# A nanobody against a sigma 54-interacting transcriptional regulator

A leucine on one face of a helix sits at the centre of this site, with polar residues toward the helix end and short strands alongside. The target is a sigma 54-interacting transcriptional regulator from Enterobacteriaceae, possibly a single domain of it, and the binder is a 117-residue nanobody. Every structure and binding outcome here comes from computation, and nothing has been measured.

Target sequence: LNVLISGETGTGKELVAKAIHEASPRAVNPLVYLNCAALPESVAESELFGHVKGAVTGAISNRSGKFEMADNGTLFLDEIGELSLALQAKLLRVLQYGDIQRVGDDRSLRVDVRVLAAT

Starting nanobody: QVQLQESGGGLVQAGGSLRLSCKASGITSSPSFATWYRQAPGKERELVALISTILPPRTVDSVKGRFTISRDNVQNTVYLEMNNLKPEDTAVYYCNANFRSVRGDYWGQGTQVTVSS

Co-folded model of the target and the binder:
Amino acid sequence: LNVLISGETGTGKELVAKAIHEASPRAVNPLVYLNCAALPESVAESELFGHVKGAVTGAISNRSGKFEMADNGTLFLDEIGELSLALQAKLLRVLQYGDIQRVGDDRSLRVDVRVLAAT
Amino acid sequence: QVQLQESGGGLVQAGGSLRLSCKASGITSSPSFATWYRQAPGKERELVALISTILPPRTVDSVKGRFTISRDNVQNTVYLEMNNLKPEDTAVYYCNANFRSVRGDYWGQGTQVTVSS
């Protein structure tokens, strides 16, 4: 189940997201946070989905992304409108099918993540 | 079998307008999300616009303020309204749609848009 939180900037959306998580069956599992406005696109993609060694400039090792960190829990994506359109499309496929791919890897990983998004 | 069919392309003078349609058949549900892509000769296919049930409709910066994506769930059709067209908008335009009820990416055959100076 996925939830869009909308409202004016600075209206307590993070507190609402935290309350939703704590009231949910996933309350004992991780609540992972990402502010999409804080990062350039290439960094945001790697933060969300992870990467394999050599997939991006400076990638000297494999790295798990926020979706993997939030598996069985909740991922709160603040300022989701700041993601590039391509990342929004990729995100929507992940929300629909529950599969992610690390940057540079053709193999899919299954995740079970409740996503809360804010604009 | 899900099929997408684009229409509404053609030849138009710079500054003109076109509305592209992408009609889904073989399925009764509306897309969970849909995108428009375009491909100019010799270039890679590029994303142009996105519409979904959970995120606001949006276009890439290069067409911001000129293109609008919308949909009509009754007619099961996604639209791309293109205004103030420029020669660099010349391309084959493709729609892509995803449906909750069936897994997979579905693509249309494309519709040619040609903008003359």

Numbering runs sequentially along each chain, with no antibody scheme. The central leucine is target L92. Each candidate is made from the baseline, meaning the best design so far, and compared with it. Replacements are always in the binder.

## CDR2 and CDR1 along the helix

The first candidate is R58->H in CDR2. The arginine hydrogen-bonds to the backbone of target G81 and L83 and rests against L85. Relative to the baseline, the replacement is predicted to make the nanobody a far poorer binder. The variant has no reliable pose. A rigid ring may fit badly in a space that a flexible arginine can thread through.

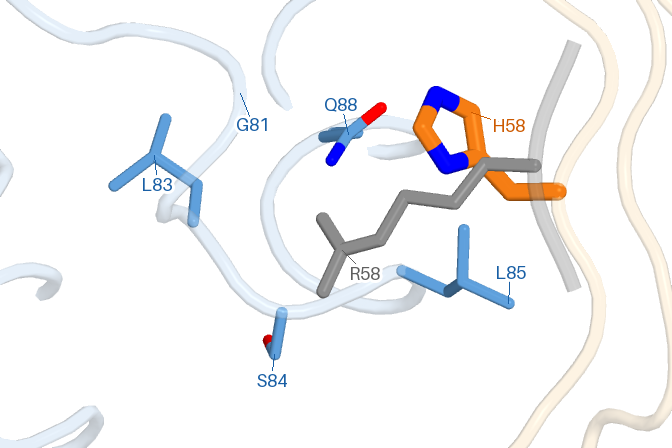
R58->H near target G81, L83, L85 and Q88, with the old side chain in gray, the new one in orange and target residues in blue. In every panel, a dashed line is a polar contact in that particular model; the text goes by what most predictions agree on, which may be fewer bonds.

L50->T changes a CDR2 leucine that lies across target L85, Q88, A89 and L92. The modelled variant seems to bind much less strongly than the baseline. It cannot be placed with confidence. Threonine is shorter and partly polar, so it probably leaves this largely nonpolar stretch of helix poorly covered.

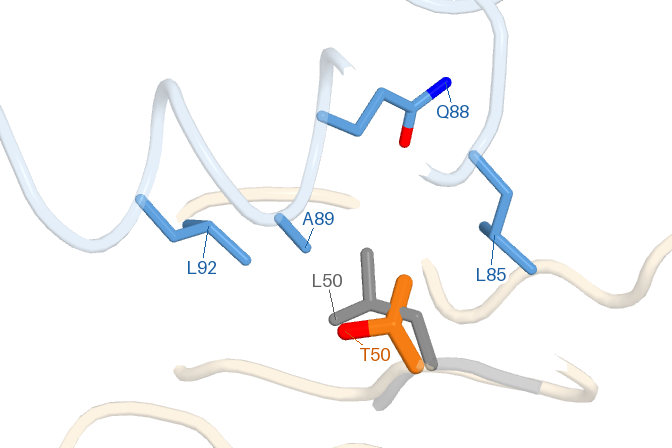
L50->T beside target L85, Q88, A89 and L92.

In CDR1, S32->Y replaces a serine that hydrogen-bonds to target Q96. On this prediction, binding would be about the same. The tyrosine lies against L92 and Q96, while framework L47 loses touch with target A86. The new packing may just offset what is lost, and the starting design remains the baseline.

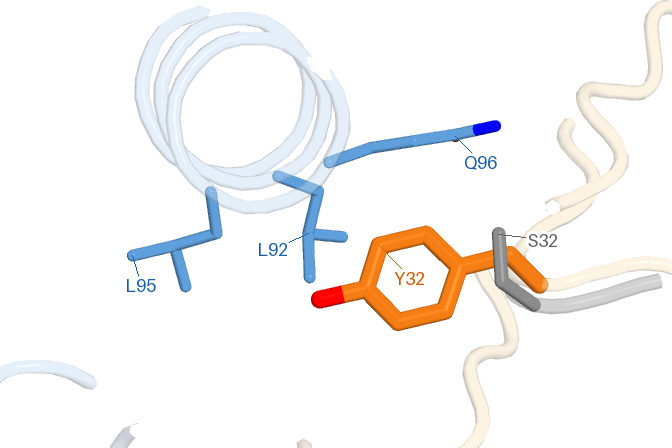
S32->Y with target L92, L95 and Q96.

One candidate combines S32->F, I54->F and F99->Y. Beforehand, S32 bonds to target Q96, I54 in CDR2 touches L92, and F99 in CDR3 bonds to Q96 through its backbone. Together, the replacements make a better predicted binder than the baseline. F32 packs against target L92, L95 and Q96, and F54 reaches past L92 to L95 and to N2, V3, V115 and A117 in and beside the strands. Y99 keeps the backbone bond. Wider hydrophobic burial is a plausible reason, though no single replacement can be credited. All three pass into the new baseline.

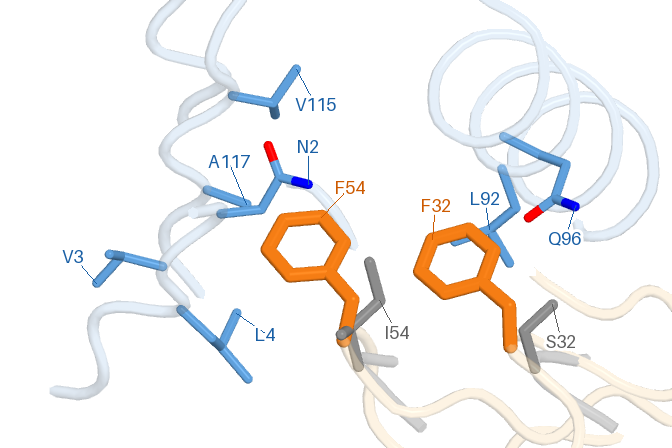
I54->F and S32->F among target N2, V3, L4, L92, Q96, V115 and A117.

F32->H alters the ring that now contacts target L92, L95 and Q96. In the model, this variant appears to bind less strongly than the baseline. Histidine keeps L92 and Q96 but loses L95, which suggests that a smaller, more polar ring suits this leucine surface less well.

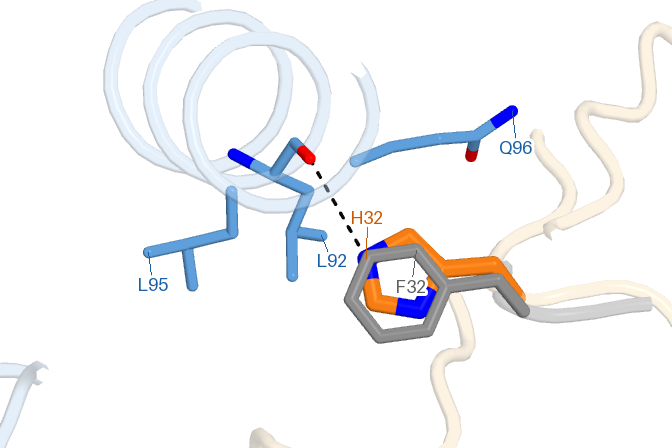
F32->H next to target L92, L95 and Q96.

## The helix end and the helix face

Y99->D changes a CDR3 residue whose backbone hydrogen-bonds to target Q96. The prediction is for much weaker binding. No dependable pose emerges. Aspartate could make the same backbone bond, so that contact does not explain the result. The aromatic ring may support the loop, or a negative charge may be unwelcome here.

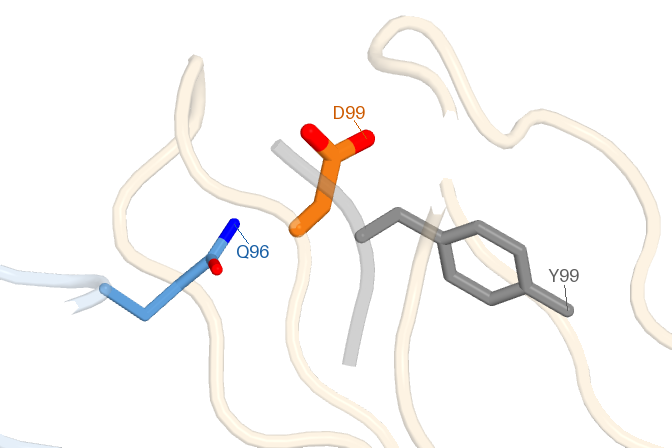
Y99->D near target Q96.

G104->S adds a side chain to a CDR3 glycine whose backbone bonds to target Y97. Compared with the baseline, this gives a better binder in the prediction. The backbone of S104 bonds to Q96 instead, and binder R100 and R103 gain hydrogen bonds to the backbone of target L95 and Q96, respectively. Serine is less flexible than glycine and may settle the loop against the helix end, where backbone carbonyls are typically free to accept bonds. S104 joins the baseline.

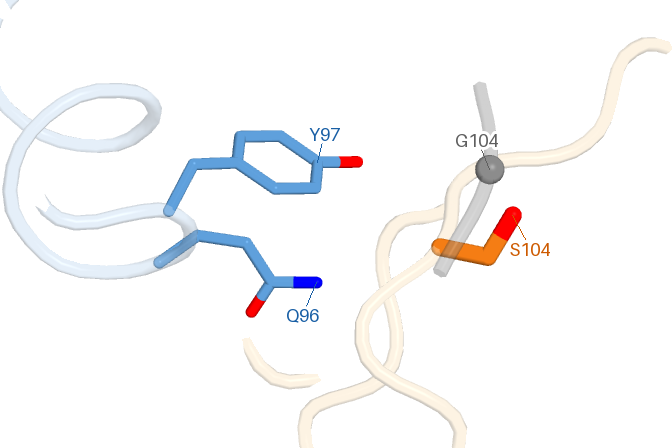
G104->S beside target Q96 and Y97.

R100->S removes the arginine that reaches the backbone of target L95. The computed variant seems to bind more weakly than the baseline. S100 bonds to Q96, and binder N98 and D105 gain bonds to target Q96 and Y97, but S104 loses its backbone bond. The added hydrogen bonds apparently do not make up for the arginine's reach or charge.

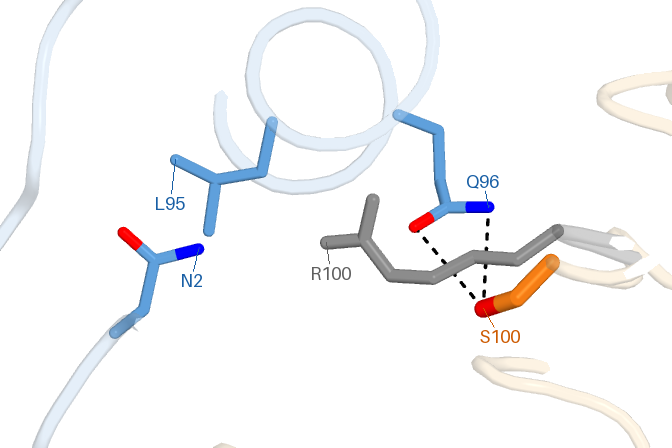
R100->S with target N2, L95 and Q96.

Back on the helix face, L50->D replaces the leucine, which in this baseline contacts target L85, Q88 and L92. On this prediction, binding would be far weaker. The model finds no convincing pose. Burying a carboxylate against leucines is costly, and together with the threonine result this points to a need for nonpolar bulk.

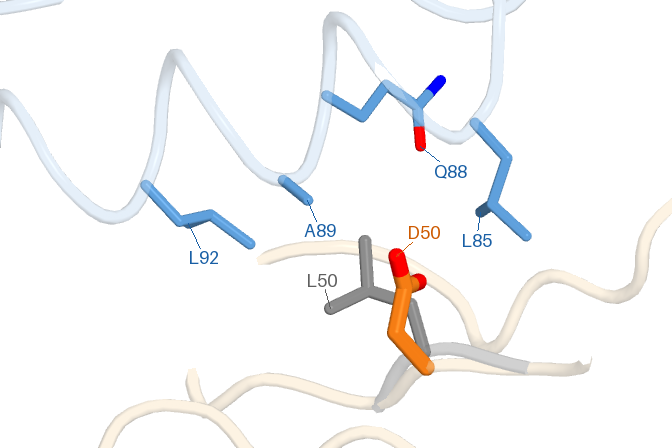
L50->D laid onto the earlier design's pose, with target L85, Q88, A89 and L92.

R100->N is another replacement of the arginine bonded to the backbone of target L95. It makes the nanobody a poorer predicted binder than the baseline. N100 bonds to Q96, binder N98 touches Q96, D105 bonds to Y97 and V60 meets L85, while S104 again loses its backbone bond. As with serine, a short neutral side chain seems unable to stand in for arginine.

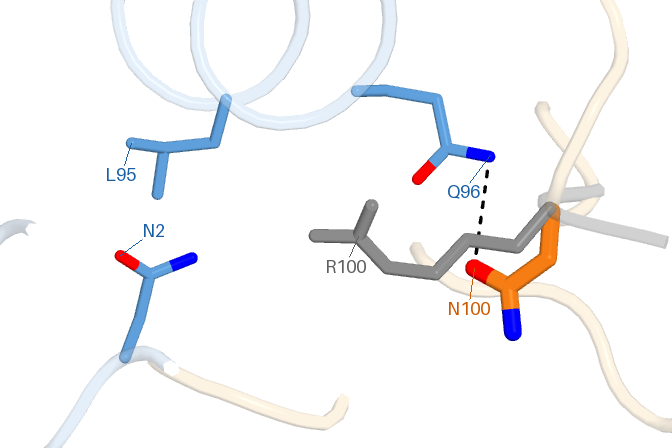
R100->N with target N2, L95 and Q96.

## CDR2 and the edges of the site

R58->G removes the side chain that bonds to the backbone of target G81 and L83 and now rests on L85 and Q88. The variant is predicted to bind more strongly than the baseline. G58 only grazes L85, but framework L47 and V60 gain contact with target A86 and L85. In CDR3, R100 and S104 lose their bonds to L95 and Q96. Removing bulk may let the framework sit closer to the start of the helix, which would also fit the histidine result. G58 is carried into the baseline.

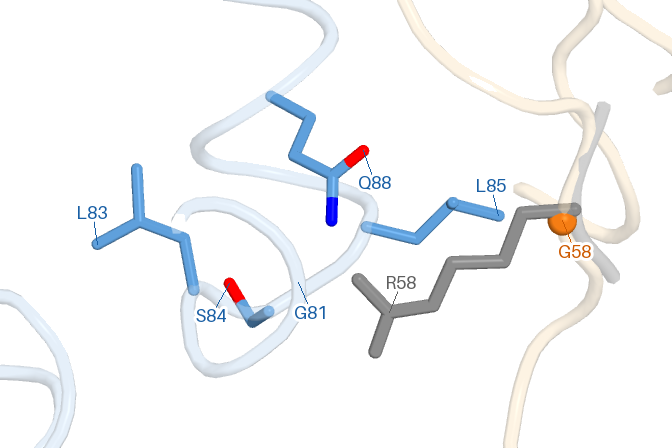
R58->G near target G81, L83, S84, L85 and Q88.

T59->D changes a CDR2 threonine that only brushes target L85. Here the computed effect is weaker binding. D59 is just as peripheral. Binder N96 gains a hydrogen bond and D105 a salt bridge, both to target R93, while L50 loses Q88 and P56 loses target L4. The charge may shift the binder in a way that trades packing for less useful polar contacts.

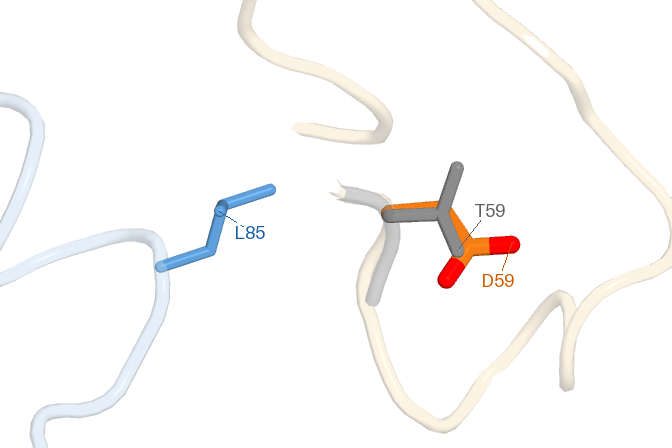
T59->D beside target L85.

Another candidate joins S52->I, G58->I and S104->N. In the baseline, S52 sits against target L92, G58 skims L85, and S104 lightly touches Q96 and Y97. The combination is predicted to make a far poorer binder. It yields no trustworthy pose. Each replacement adds bulk, so crowding is plausible, but their effects cannot be separated.

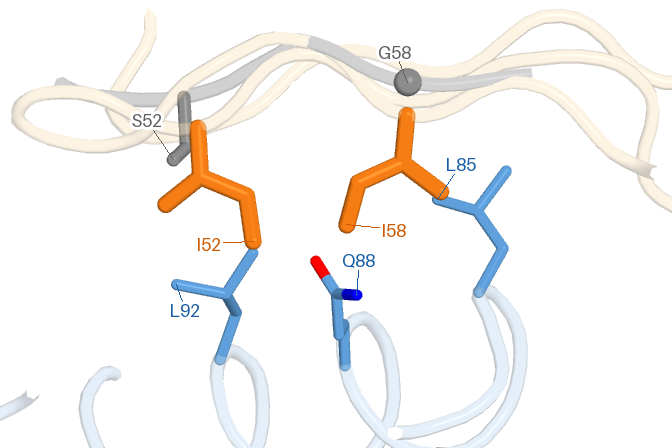
S52->I and G58->I laid onto the earlier design's pose, with target L85, Q88 and L92.

S52->G takes away the small CDR2 side chain that meets target L92. The modelled variant seems to bind less strongly than the baseline. G52 makes no consistent contact, and binder P56 loses target L4, although D105 gains a salt bridge with R93. Serine probably fills a small space over L92 and may steady the loop.

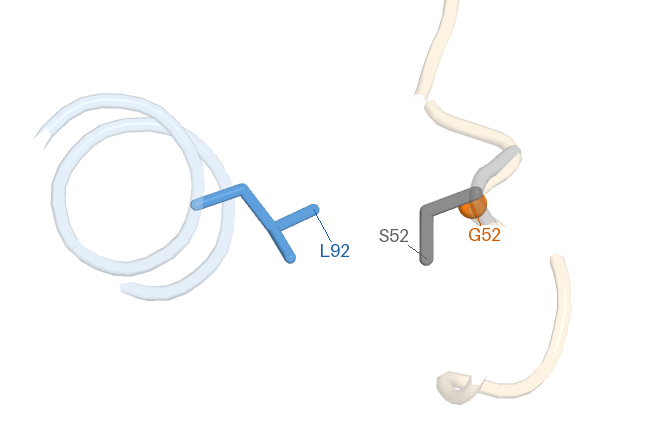
S52->G beside target L92.

G58->Y puts a large ring in place of the glycine that skims target L85. On this prediction, binding would be much weaker. There is no confident placement for the variant. Tyrosine, like histidine, probably crowds the start of the helix, where arginine can bend aside and glycine needs no room.

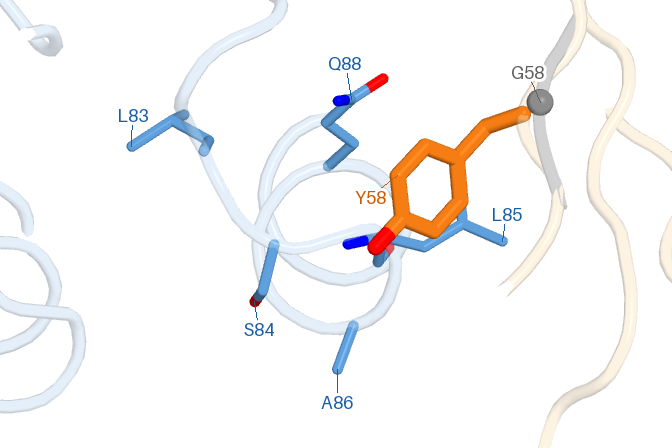
G58->Y laid onto the earlier design's pose, with target L83, S84, L85, A86 and Q88.

In CDR3, R100->Y replaces an arginine that now has only faint contact with target N2, L95 and Q96. Relative to the baseline, the result is a poorer predicted binder. Y100 merely brushes Q96. Such light contacts explain little, but serine, asparagine and tyrosine all lack the positive charge, so that charge may matter.

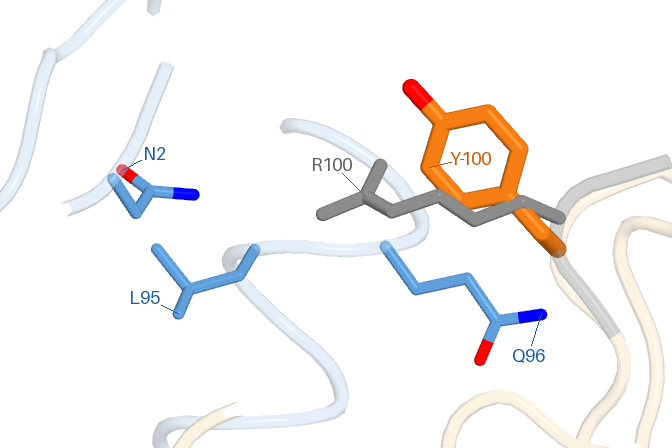
R100->Y with target N2, L95 and Q96.

T59->I again changes the threonine at the fringe of target L85. In the model, the variant appears to bind about as strongly as the baseline. I59 hardly touches L85 either, and framework L47 and V60 lose their contacts with A86 and L85. The position seems to accept an uncharged, branched side chain more readily than aspartate. The baseline keeps threonine.

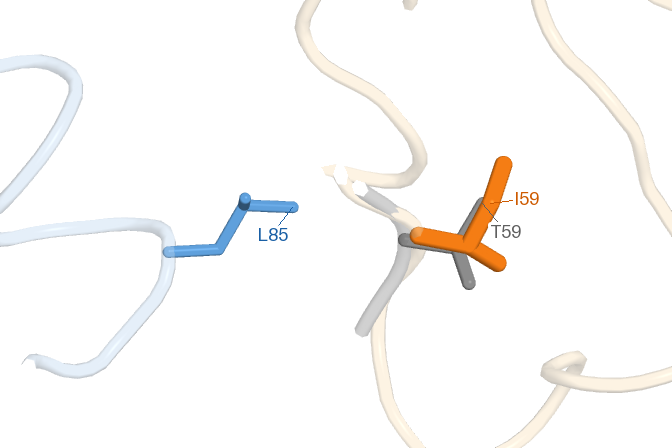
T59->I beside target L85.

P56->M replaces a CDR2 proline that rests on target L4. The prediction is that binding would be essentially unchanged. M56 gives up L4 and only grazes Q88, suggesting that the proline's contact is dispensable by itself. P56 stays.

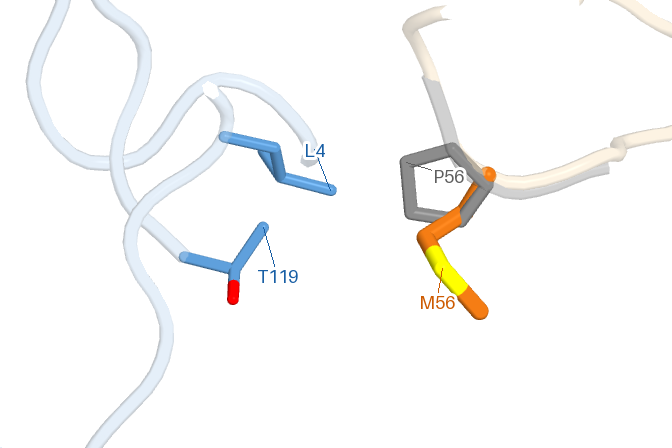
P56->M with target L4 and T119.

## The whole interface

The best design carries S32->F, I54->F, R58->G, F99->Y and G104->S. It is predicted to bind far better than the starting nanobody, and its interface is modelled with confidence.

Final nanobody: QVQLQESGGGLVQAGGSLRLSCKASGITSSPFFATWYRQAPGKERELVALISTFLPPGTVDSVKGRFTISRDNVQNTVYLEMNNLKPEDTAVYYCNANYRSVRSDYWGQGTQVTVSS

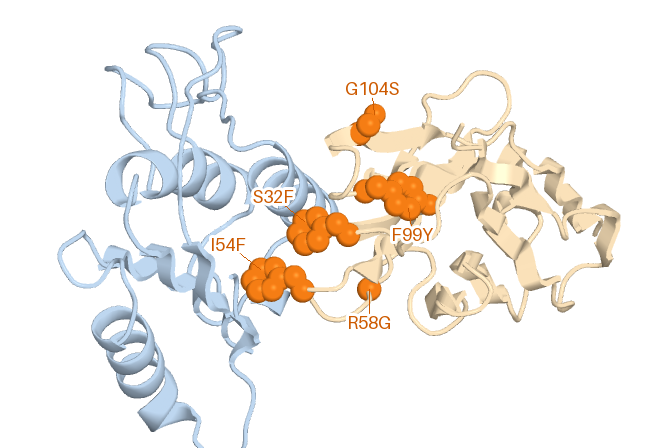
The final complex, with the target in pale blue, the binder in pale orange and the side chains that differ from the start as orange spheres.

The predictions favor broad nonpolar cover of target L92 and its neighbours. Binder F32, F33, L50, F54 and L55 supply it, with F54 extending onto the strands and a small serine fitting at 52. Position 50 does best with leucine among the residues tried, and 32 prefers phenylalanine to histidine. Near target L85, glycine is favored at 58, probably because it leaves room for framework L47 and V60.

At the helix end, the modelled interface relies on hydrogen bonds from binder N98, Y99 and R103 to target Q96 and Y97. The predictions favor an aromatic residue at 99, arginine at 100 and serine at 104. Positions 56 and 59 allow some variation.

They disfavor aspartate at 50, 59 and 99, threonine at 50, glycine at 52 and rings at 58. Extra hydrogen bonds or a salt bridge to target R93 do not by themselves signal stronger predicted binding, especially when packing is lost alongside them.